Substitutions in a minibinder against a cyanobacterial nuclease

The target is a nuclease from Cyanobacteriota, possibly a single domain of it: MVQALSDDSFQADVEHLSLLTTDLWYPSETDAPVTVVAWPAPLADPWPPLPSGSVVTEHPADQFFRPILSQPFWHSAQGEHLAQRYQALQDFLYTHLTNLRTYRVGQVEVTLSIMGHHASGGCLGVQTTLVET

The starting design is a 94-residue minibinder: SPSVEEIVEEAKRILSSIKIREATFFSLYILSDKLAEKIGDEELADKIDDAMEKGDKEALIEAMIELIKRLAEKDPELLKKLDYVLRLKLERNQ

This is the structural model for those sequences.
């Protein structure tokens, strides 16, 4: 019973996160879609399996949001809608997940993710692709 | 290999798009500001920052035209990288 409820709760949160990220784009030197990453069972690490030899760095969770939510542009008519989307995403992740961390994989073309632990025992978050030259 | 004029037209095409995403507009600011810093052009970086603060797409276009010309003079390899990124944005937003 508890296991089944936790599995239903995980899937409901995955679906909600998918709605929050529909047509959501992350700006860097290029812009790219934000997509859901979900692992319904615990992993040794809170991210998906990576190719051998991948360089991964771990950062505070707020680093995912800082480039968007901390800039004056996002409080203007030109950026407020995207900022509202990212505020809703942040609120959801911070409310439903624990041990949230931001992960960066690679160089130049970087996979940026924010991942946390779900009460069901799985891992949940979002990822996007950056270009940093 | 694209000319300065071709790269300028690419930038104009992106910024004149009626469906330009807020993320794309901010992305162009990030790219332009970084490239101006890499060639040490403080006045151009200030123009880019001002255009961004005002949300002024026309001012950003003018600053990018200046940036493209300065990159062609000072660092053609960076100009090639700019061209590559502009082409990606055209594919993803058009």
């Amino acid at each position: 019973m508890v296991q089944a409820l936790s599995d239903d709760s995980f899937q409901a949160d995955v679906e909600h996160l998918s709605l929050l990220t529909t047509d959501l784009w992350y700006p860097s030197e290029t812009d790219a879609p934000v997509t859901v990453v979900a692992w319904p069972a615990p992993l040794a690490d809170p991210w998906p399996p990576l190719p051998s030899g991948s360089v991964v760095t771990e950062h505070p969770a707020d680093q995912f949001f800082r480039p968007i939510l901390s800039q004056p542009f996002w409080h203007s008519a030109q950026g407020e809608h995207l900022a509202q989307r990212y505020q809703a995403l942040q609120d959801f992740l911070y409310t439903h997940l624990t041990n949230l961390r931001t992960y960066r994989v690679g160089q130049v073309e970087v996979t940026l993710s924010i991942m946390g632990h779900h009460a069901s025992g799985g891992c949940l978050g979002v990822q996007t692709t950056l270009v940093e030259t | 290999s694209p000319s300065v004029e071709e790269i300028v037209e690419e930038a104009k095409r992106i910024l004149s798009s009626i469906k330009i995403r807020e993320a794309t507009f901010f992305s162009l600011y990030i790219l332009s500001d970084k490239l101006a810093e890499k060639i040490g052009d403080e006045e151009l970086a200030d123009k880019i920052d001002d255009a961004m603060e005002k949300g002024d797409k026309e001012a950003l276009i003018e600053a990018m035209i200046e940036l493209i010309k300065r990159l062609a003079e000072k660092d053609p390899e960076l100009l090639k990288k700019l061209d590559y990124v502009l082409r990606l944005k055209l594919e993803r937003n058009q």

All structures here are computer models, and the effects on binding are predicted from them rather than measured.

1. Problem: What does A23G, in the binder's second helix, do to the starting design? Solution: The predicted effect is negative. Alanine rests against the target's W25 and P27, whereas glycine only grazes them. Losing the methyl group probably leaves this nonpolar patch less well covered, and glycine also tends to loosen a helix. The starting design remains the current lead.

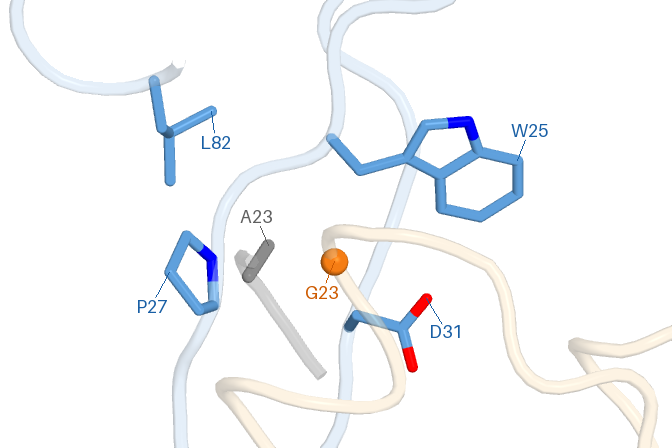
A23G near target W25, P27 and D31, with the old side chain in gray, the new one in orange and target residues in blue. Here and below, any dashes link polar atoms that lie close in one sampled model; the text counts only contacts that most of the models share.

2. Problem: How does R21Q fare in the loop just before that helix? Solution: It has a negative predicted effect. Arginine forms a salt bridge with target D23 and lies against target W25. Glutamine, shorter and uncharged, cannot form the bridge and hardly reaches either residue. The substitution is dropped.

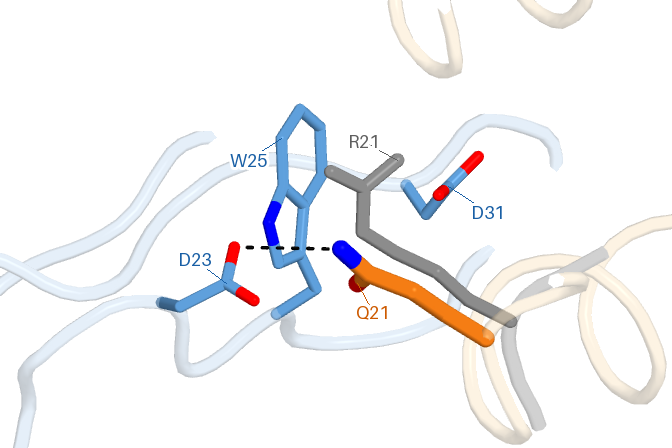
R21Q with target D23, W25 and D31.

3. Problem: What happens with R21V at the same position? Solution: Here too the predicted effect is negative. Valine makes no lasting contact with the target, giving up both D23 and W25. Binder R92 gains a salt bridge with target D31, which apparently does not compensate. R21 stays.

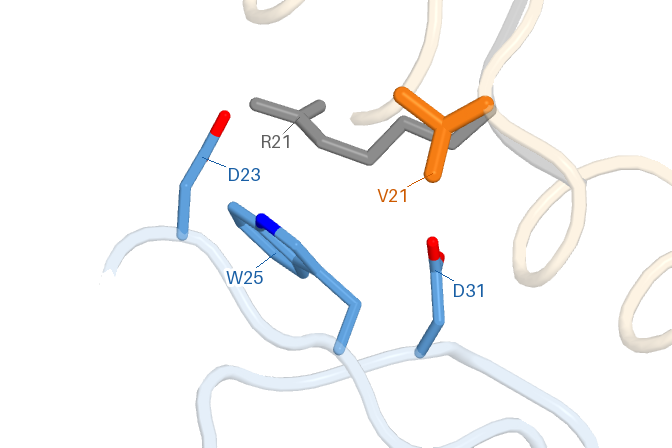
R21V with target D23, W25 and D31.

4. Problem: What follows from reversing a charge at the start of the second helix with E22R? Solution: The predicted effect is strongly negative. Glutamate lies against target Q78, G79 and L82 and hydrogen-bonds to the L82 backbone. The arginine variant cannot be placed on the target reliably, so the cause is uncertain, though a long, positive side chain may fit poorly here. The current lead is unchanged.

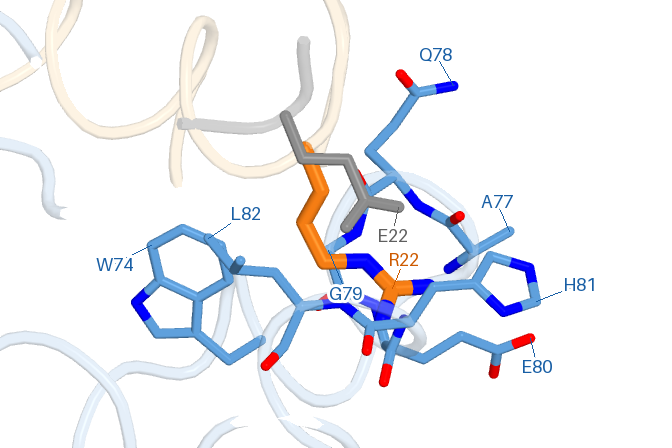
E22R, laid onto the earlier design's pose, near target Q78, G79 and L82.

5. Problem: How does the much larger side chain of A23R compare with alanine? Solution: The round gives a negative predicted effect. Arginine keeps contact with target W25, leaves P27, and forms a salt bridge and a backbone hydrogen bond with target D31. Meanwhile, binder T24 loses its hydrogen bond to D31 and binder R21 comes off W25. The new bridge seems to cost the neighbors too much, and A23 stays.

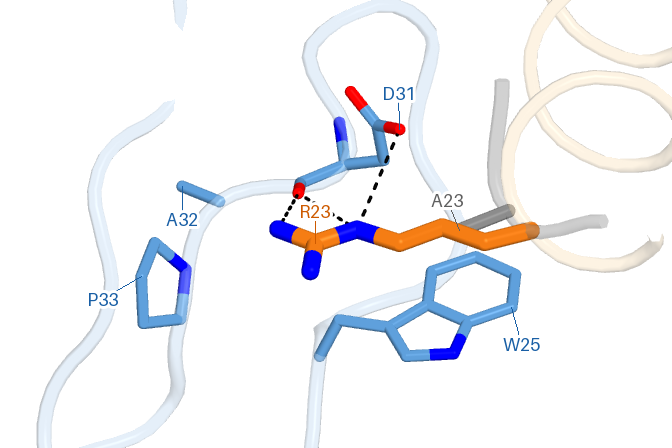
A23R near target W25 and D31, with the old binder laid onto the new pose.

6. Problem: What about A23M, which is long but uncharged? Solution: The predicted effect is neutral. Methionine retains target W25 and P27 and extends to Y26, D31 and W74, but binder E22 and S27 lose hydrogen bonds to the target backbone. The flexible, nonpolar chain appears to fit, with gains and losses roughly canceling. It is not adopted.

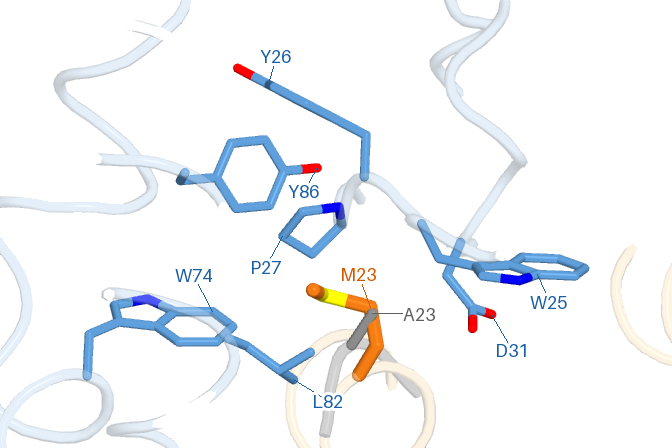
A23M among target W25, Y26, P27, D31 and W74.

7. Problem: Does moving a side-chain branch with I30L, farther along the second helix, matter? Solution: Its predicted effect is negligible. Isoleucine touches target P27, S28 and E29, while leucine touches only S28. The exact fit against this stretch seems to count for little, and the current lead keeps I30.

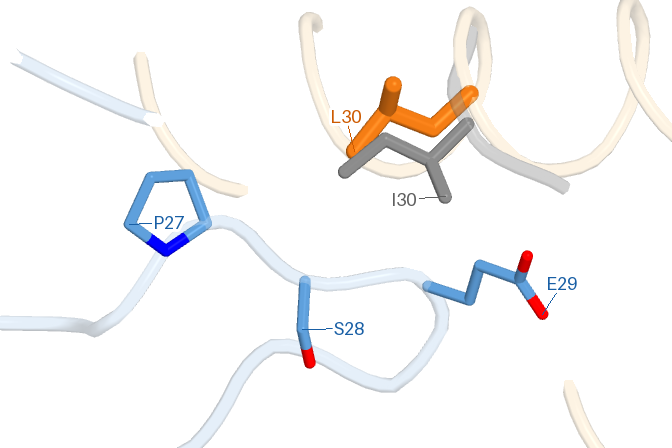
I30L beside target P27, S28 and E29.

8. Problem: How does the design respond to A23K? Solution: The predicted effect is large and negative. Like arginine, lysine touches target W25 and D31, abandons P27 and costs binder T24 its hydrogen bond to D31, but it forms no salt bridge in return. Since methionine is tolerated, the trouble is probably positive charge more than length. The substitution is discarded.

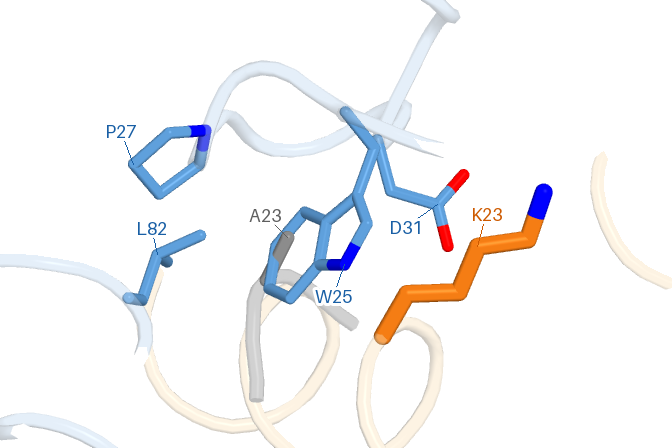
A23K near target W25, P27 and D31.

9. Problem: What does S27V do in the binder's second helix? Solution: A negative effect is predicted. Serine hydrogen-bonds to the backbone of target S28, E29 and T30, in a loop. Valine leans on target P27 and T30 but has no hydroxyl to offer, and binder I30, L31 and K34 also lose contacts. A small polar group likely suits this close approach better, so S27 stays.

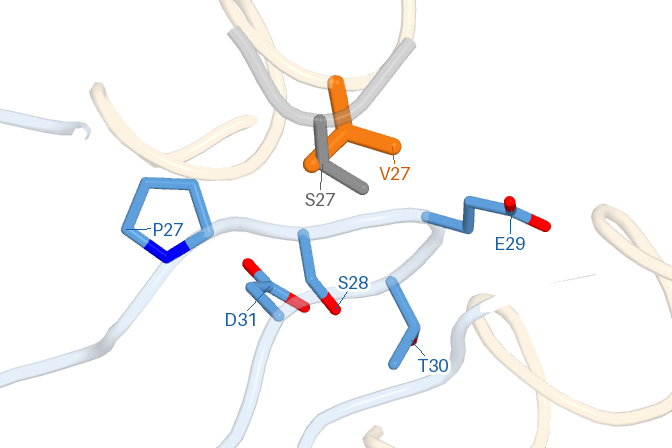
S27V against target P27, S28, E29, T30 and D31.

10. Problem: What comes of trimming the loop arginine with R21A? Solution: The predicted effect is about neutral. Alanine has no stable hold on target D23 or W25, while binder A23 and K89 gain contact with target D31. Loss of the D23 salt bridge therefore cannot alone explain the glutamine and valine results, and the contacts do not clearly show why alanine differs. The current lead stands.

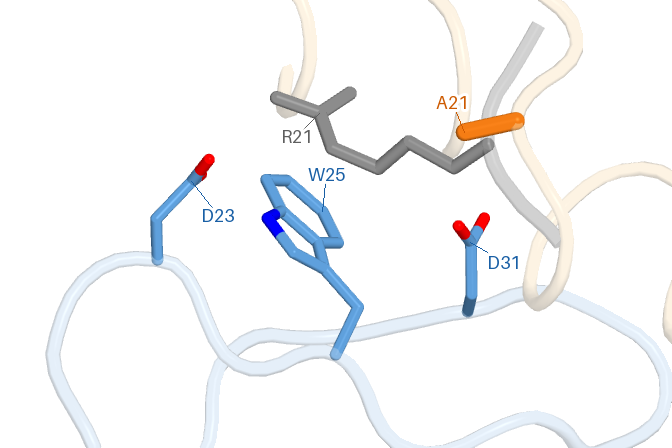
R21A with target D23, W25 and D31.

11. Problem: How does S27N, which keeps the position polar, turn out? Solution: Its predicted effect is strongly negative. No dependable binding arrangement emerges, so there are no new contacts to compare with serine's bonds to target S28, E29 and T30. Asparagine's amide may simply be too bulky for the space. It is not kept.

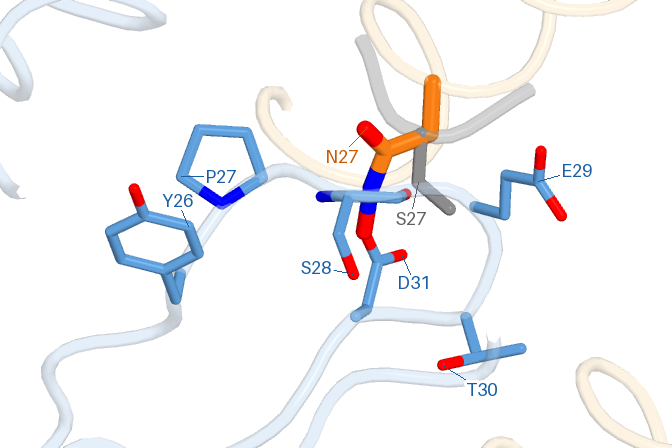
S27N near target S28, E29 and T30.

12. Problem: What does shortening a side chain with I30V change? Solution: The predicted effect is again close to nil. Valine keeps target S28 and E29 but loses P27, and binder S27 trades its bonds to the loop backbone for one to target D31. Together with leucine, this suggests that position 30 accepts several aliphatic shapes. I30 remains.

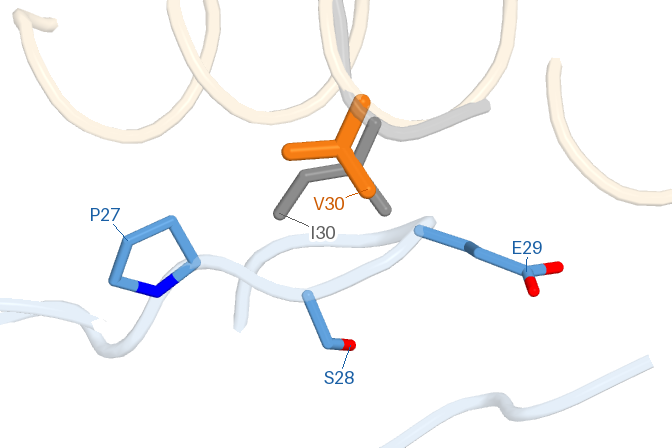
I30V beside target P27, S28 and E29.

13. Problem: What results when F25E replaces an aromatic ring in the second helix with an acid? Solution: The predicted effect is neutral. Phenylalanine rests on target F73, whereas glutamate finds no regular partner. Binder S27 loses its bonds to the loop backbone, and binder K38 gains a hydrogen bond to target T133. The ring contact appears dispensable, but the current lead is retained.

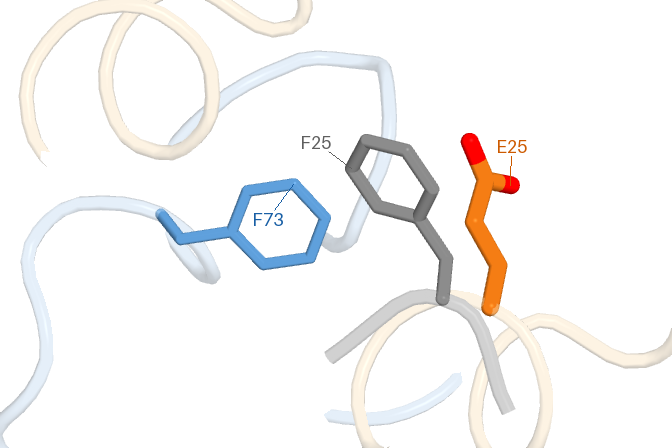
F25E and target F73.

14. Problem: How does the rigid ring of A23P fare? Solution: This round has no appreciable predicted effect. Proline keeps target W25 and exchanges P27 for L82, while binder R21 comes off W25. A helix often tolerates proline in its first turn, and the ring still supplies a nonpolar surface, which may explain the result. A23 stays.

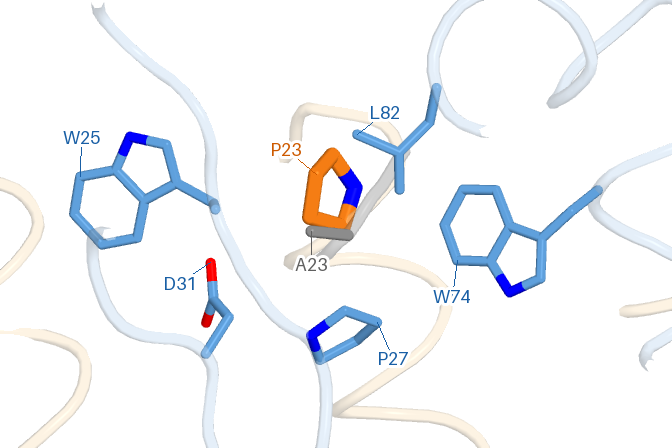
A23P near target W25, P27 and L82.

15. Problem: What does proline do one position earlier, in E22P? Solution: The predicted effect is positive. Glutamate's contacts with target Q78, G79 and L82 give way to faint ones with F73, W74 and Q78. Binder R92 gains a salt bridge with target E109 and contact with T129, although binder S27 loses its bonds to the loop backbone. With so little direct contact, proline may help by stiffening the start of the helix or shifting how it sits. The E22P variant becomes the current lead.

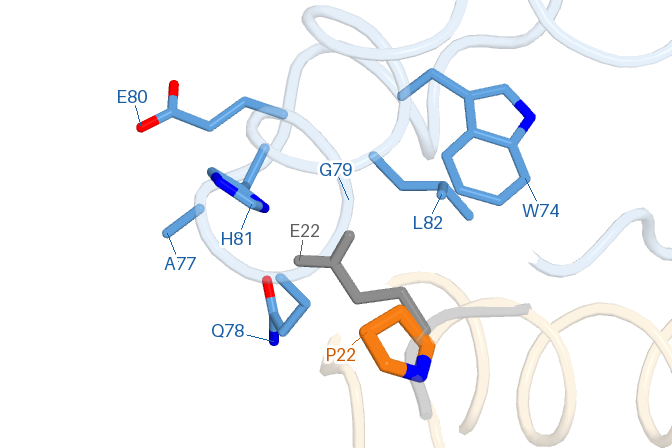
E22P near target W74, Q78, G79 and L82.

16. Problem: How does S27N behave now that P22 is in place? Solution: Once more, the predicted effect is strongly negative. In the current lead, serine merely nestles against target P27 and T30, yet the asparagine variant again has no trustworthy placement. This points to crowding rather than lost hydrogen bonds alone, though that remains an inference. S27 is kept.

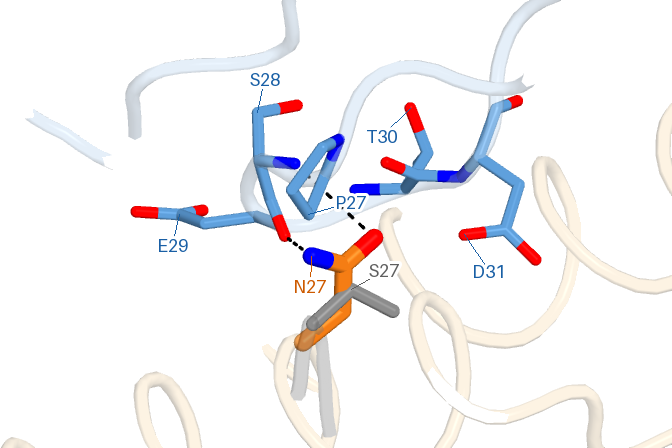
S27N near target P27, S28, E29, T30 and D31.

17. Problem: What does a smaller, more polar ring do in F25H? Solution: A positive effect is predicted. Histidine rests on target F73 as phenylalanine does, and binder P22 now settles against target L82. Histidine may suit a partly exposed spot while preserving the ring contact, but the contacts explain the gain only in part. The current lead becomes E22P+F25H.

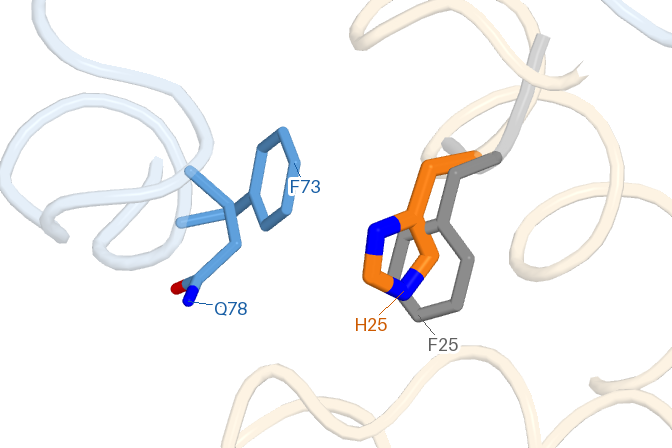
F25H with target F73 and Q78.

18. Problem: What does L35Y do toward the far end of the second helix? Solution: The predicted effect is positive. Leucine has no consistent target contact, but tyrosine hydrogen-bonds to T133, the target's last residue. Binder S27 also regains its bonds to the backbone of target S28, E29 and T30. Tyrosine's reach and hydroxyl plausibly add an anchor that seats the helix better. The current lead is now E22P+F25H+L35Y.

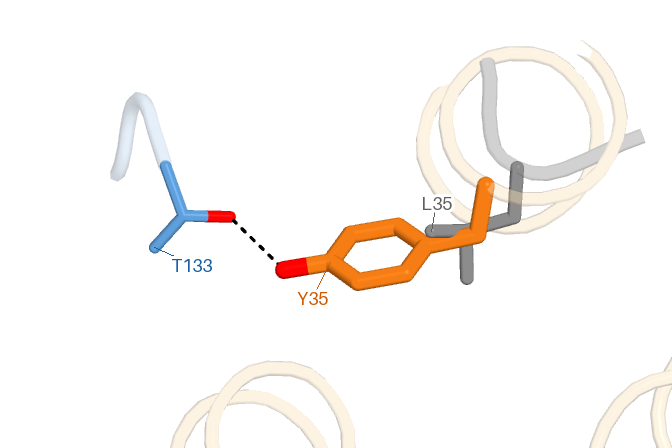
L35Y and target T133.

19. Problem: What does adding a hydroxyl with F26Y, in the same helix, bring? Solution: The predicted effect is neutral. Both rings sit against target P27, Q71, F73 and W74, and the hydroxyl gains no hydrogen bond to the target. The shared aromatic ring probably does the work, so F26 stays.

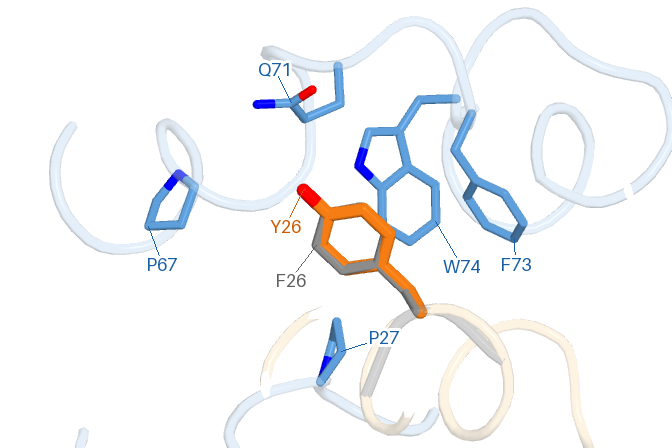
F26Y among target P27, Q71, F73 and W74.

The best design overall is E22P+F25H+L35Y. Its modeled interface is a confident one, and its predicted effect relative to the starting design is strongly positive.

Its sequence is: SPSVEEIVEEAKRILSSIKIRPATHFSLYILSDKYAEKIGDEELADKIDDAMEKGDKEALIEAMIELIKRLAEKDPELLKKLDYVLRLKLERNQ

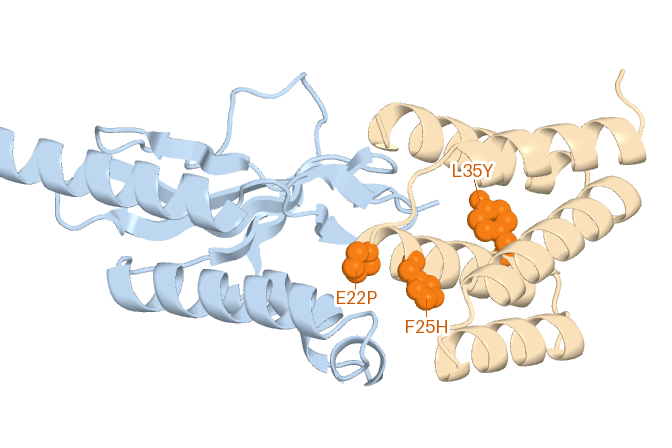
The whole final complex, with the target in pale blue, the binder in pale orange and side chains that differ from the start as orange spheres.

For this target, the predictions favor a binder whose second helix lies along target W25 to D31 and reaches the nearby F73, W74 and L82. At the helix's start, they favor proline at binder position 22, against target L82, and an uncharged, nonpolar side chain at 23, against W25, where alanine, methionine and proline all serve. Histidine is preferred at 25, beside target F73, and either phenylalanine or tyrosine suits 26, against P27, F73 and W74. Position 27 calls for the small, polar serine next to the target's loop backbone, while 30 accepts isoleucine, leucine or valine. Tyrosine at 35 extends the interface to target T133.

Other modeled contacts are not tested by substitution. Binder T24 hydrogen-bonds to target D31, and binder K34 and R92 pair with the acidic E29 and E109. Binder M52 touches target F73, and Y84, V85 and K89 in the fifth helix lie along the target's T30, E29 and C-terminal end.

The predictions disfavor arginine at binder position 22; glycine, arginine and especially lysine at 23; and valine or, above all, asparagine at 27. At 21, arginine or alanine does better than glutamine or valine. Although the target presents several acidic residues here, none of the positive charges added at 22 or 23 improves predicted binding.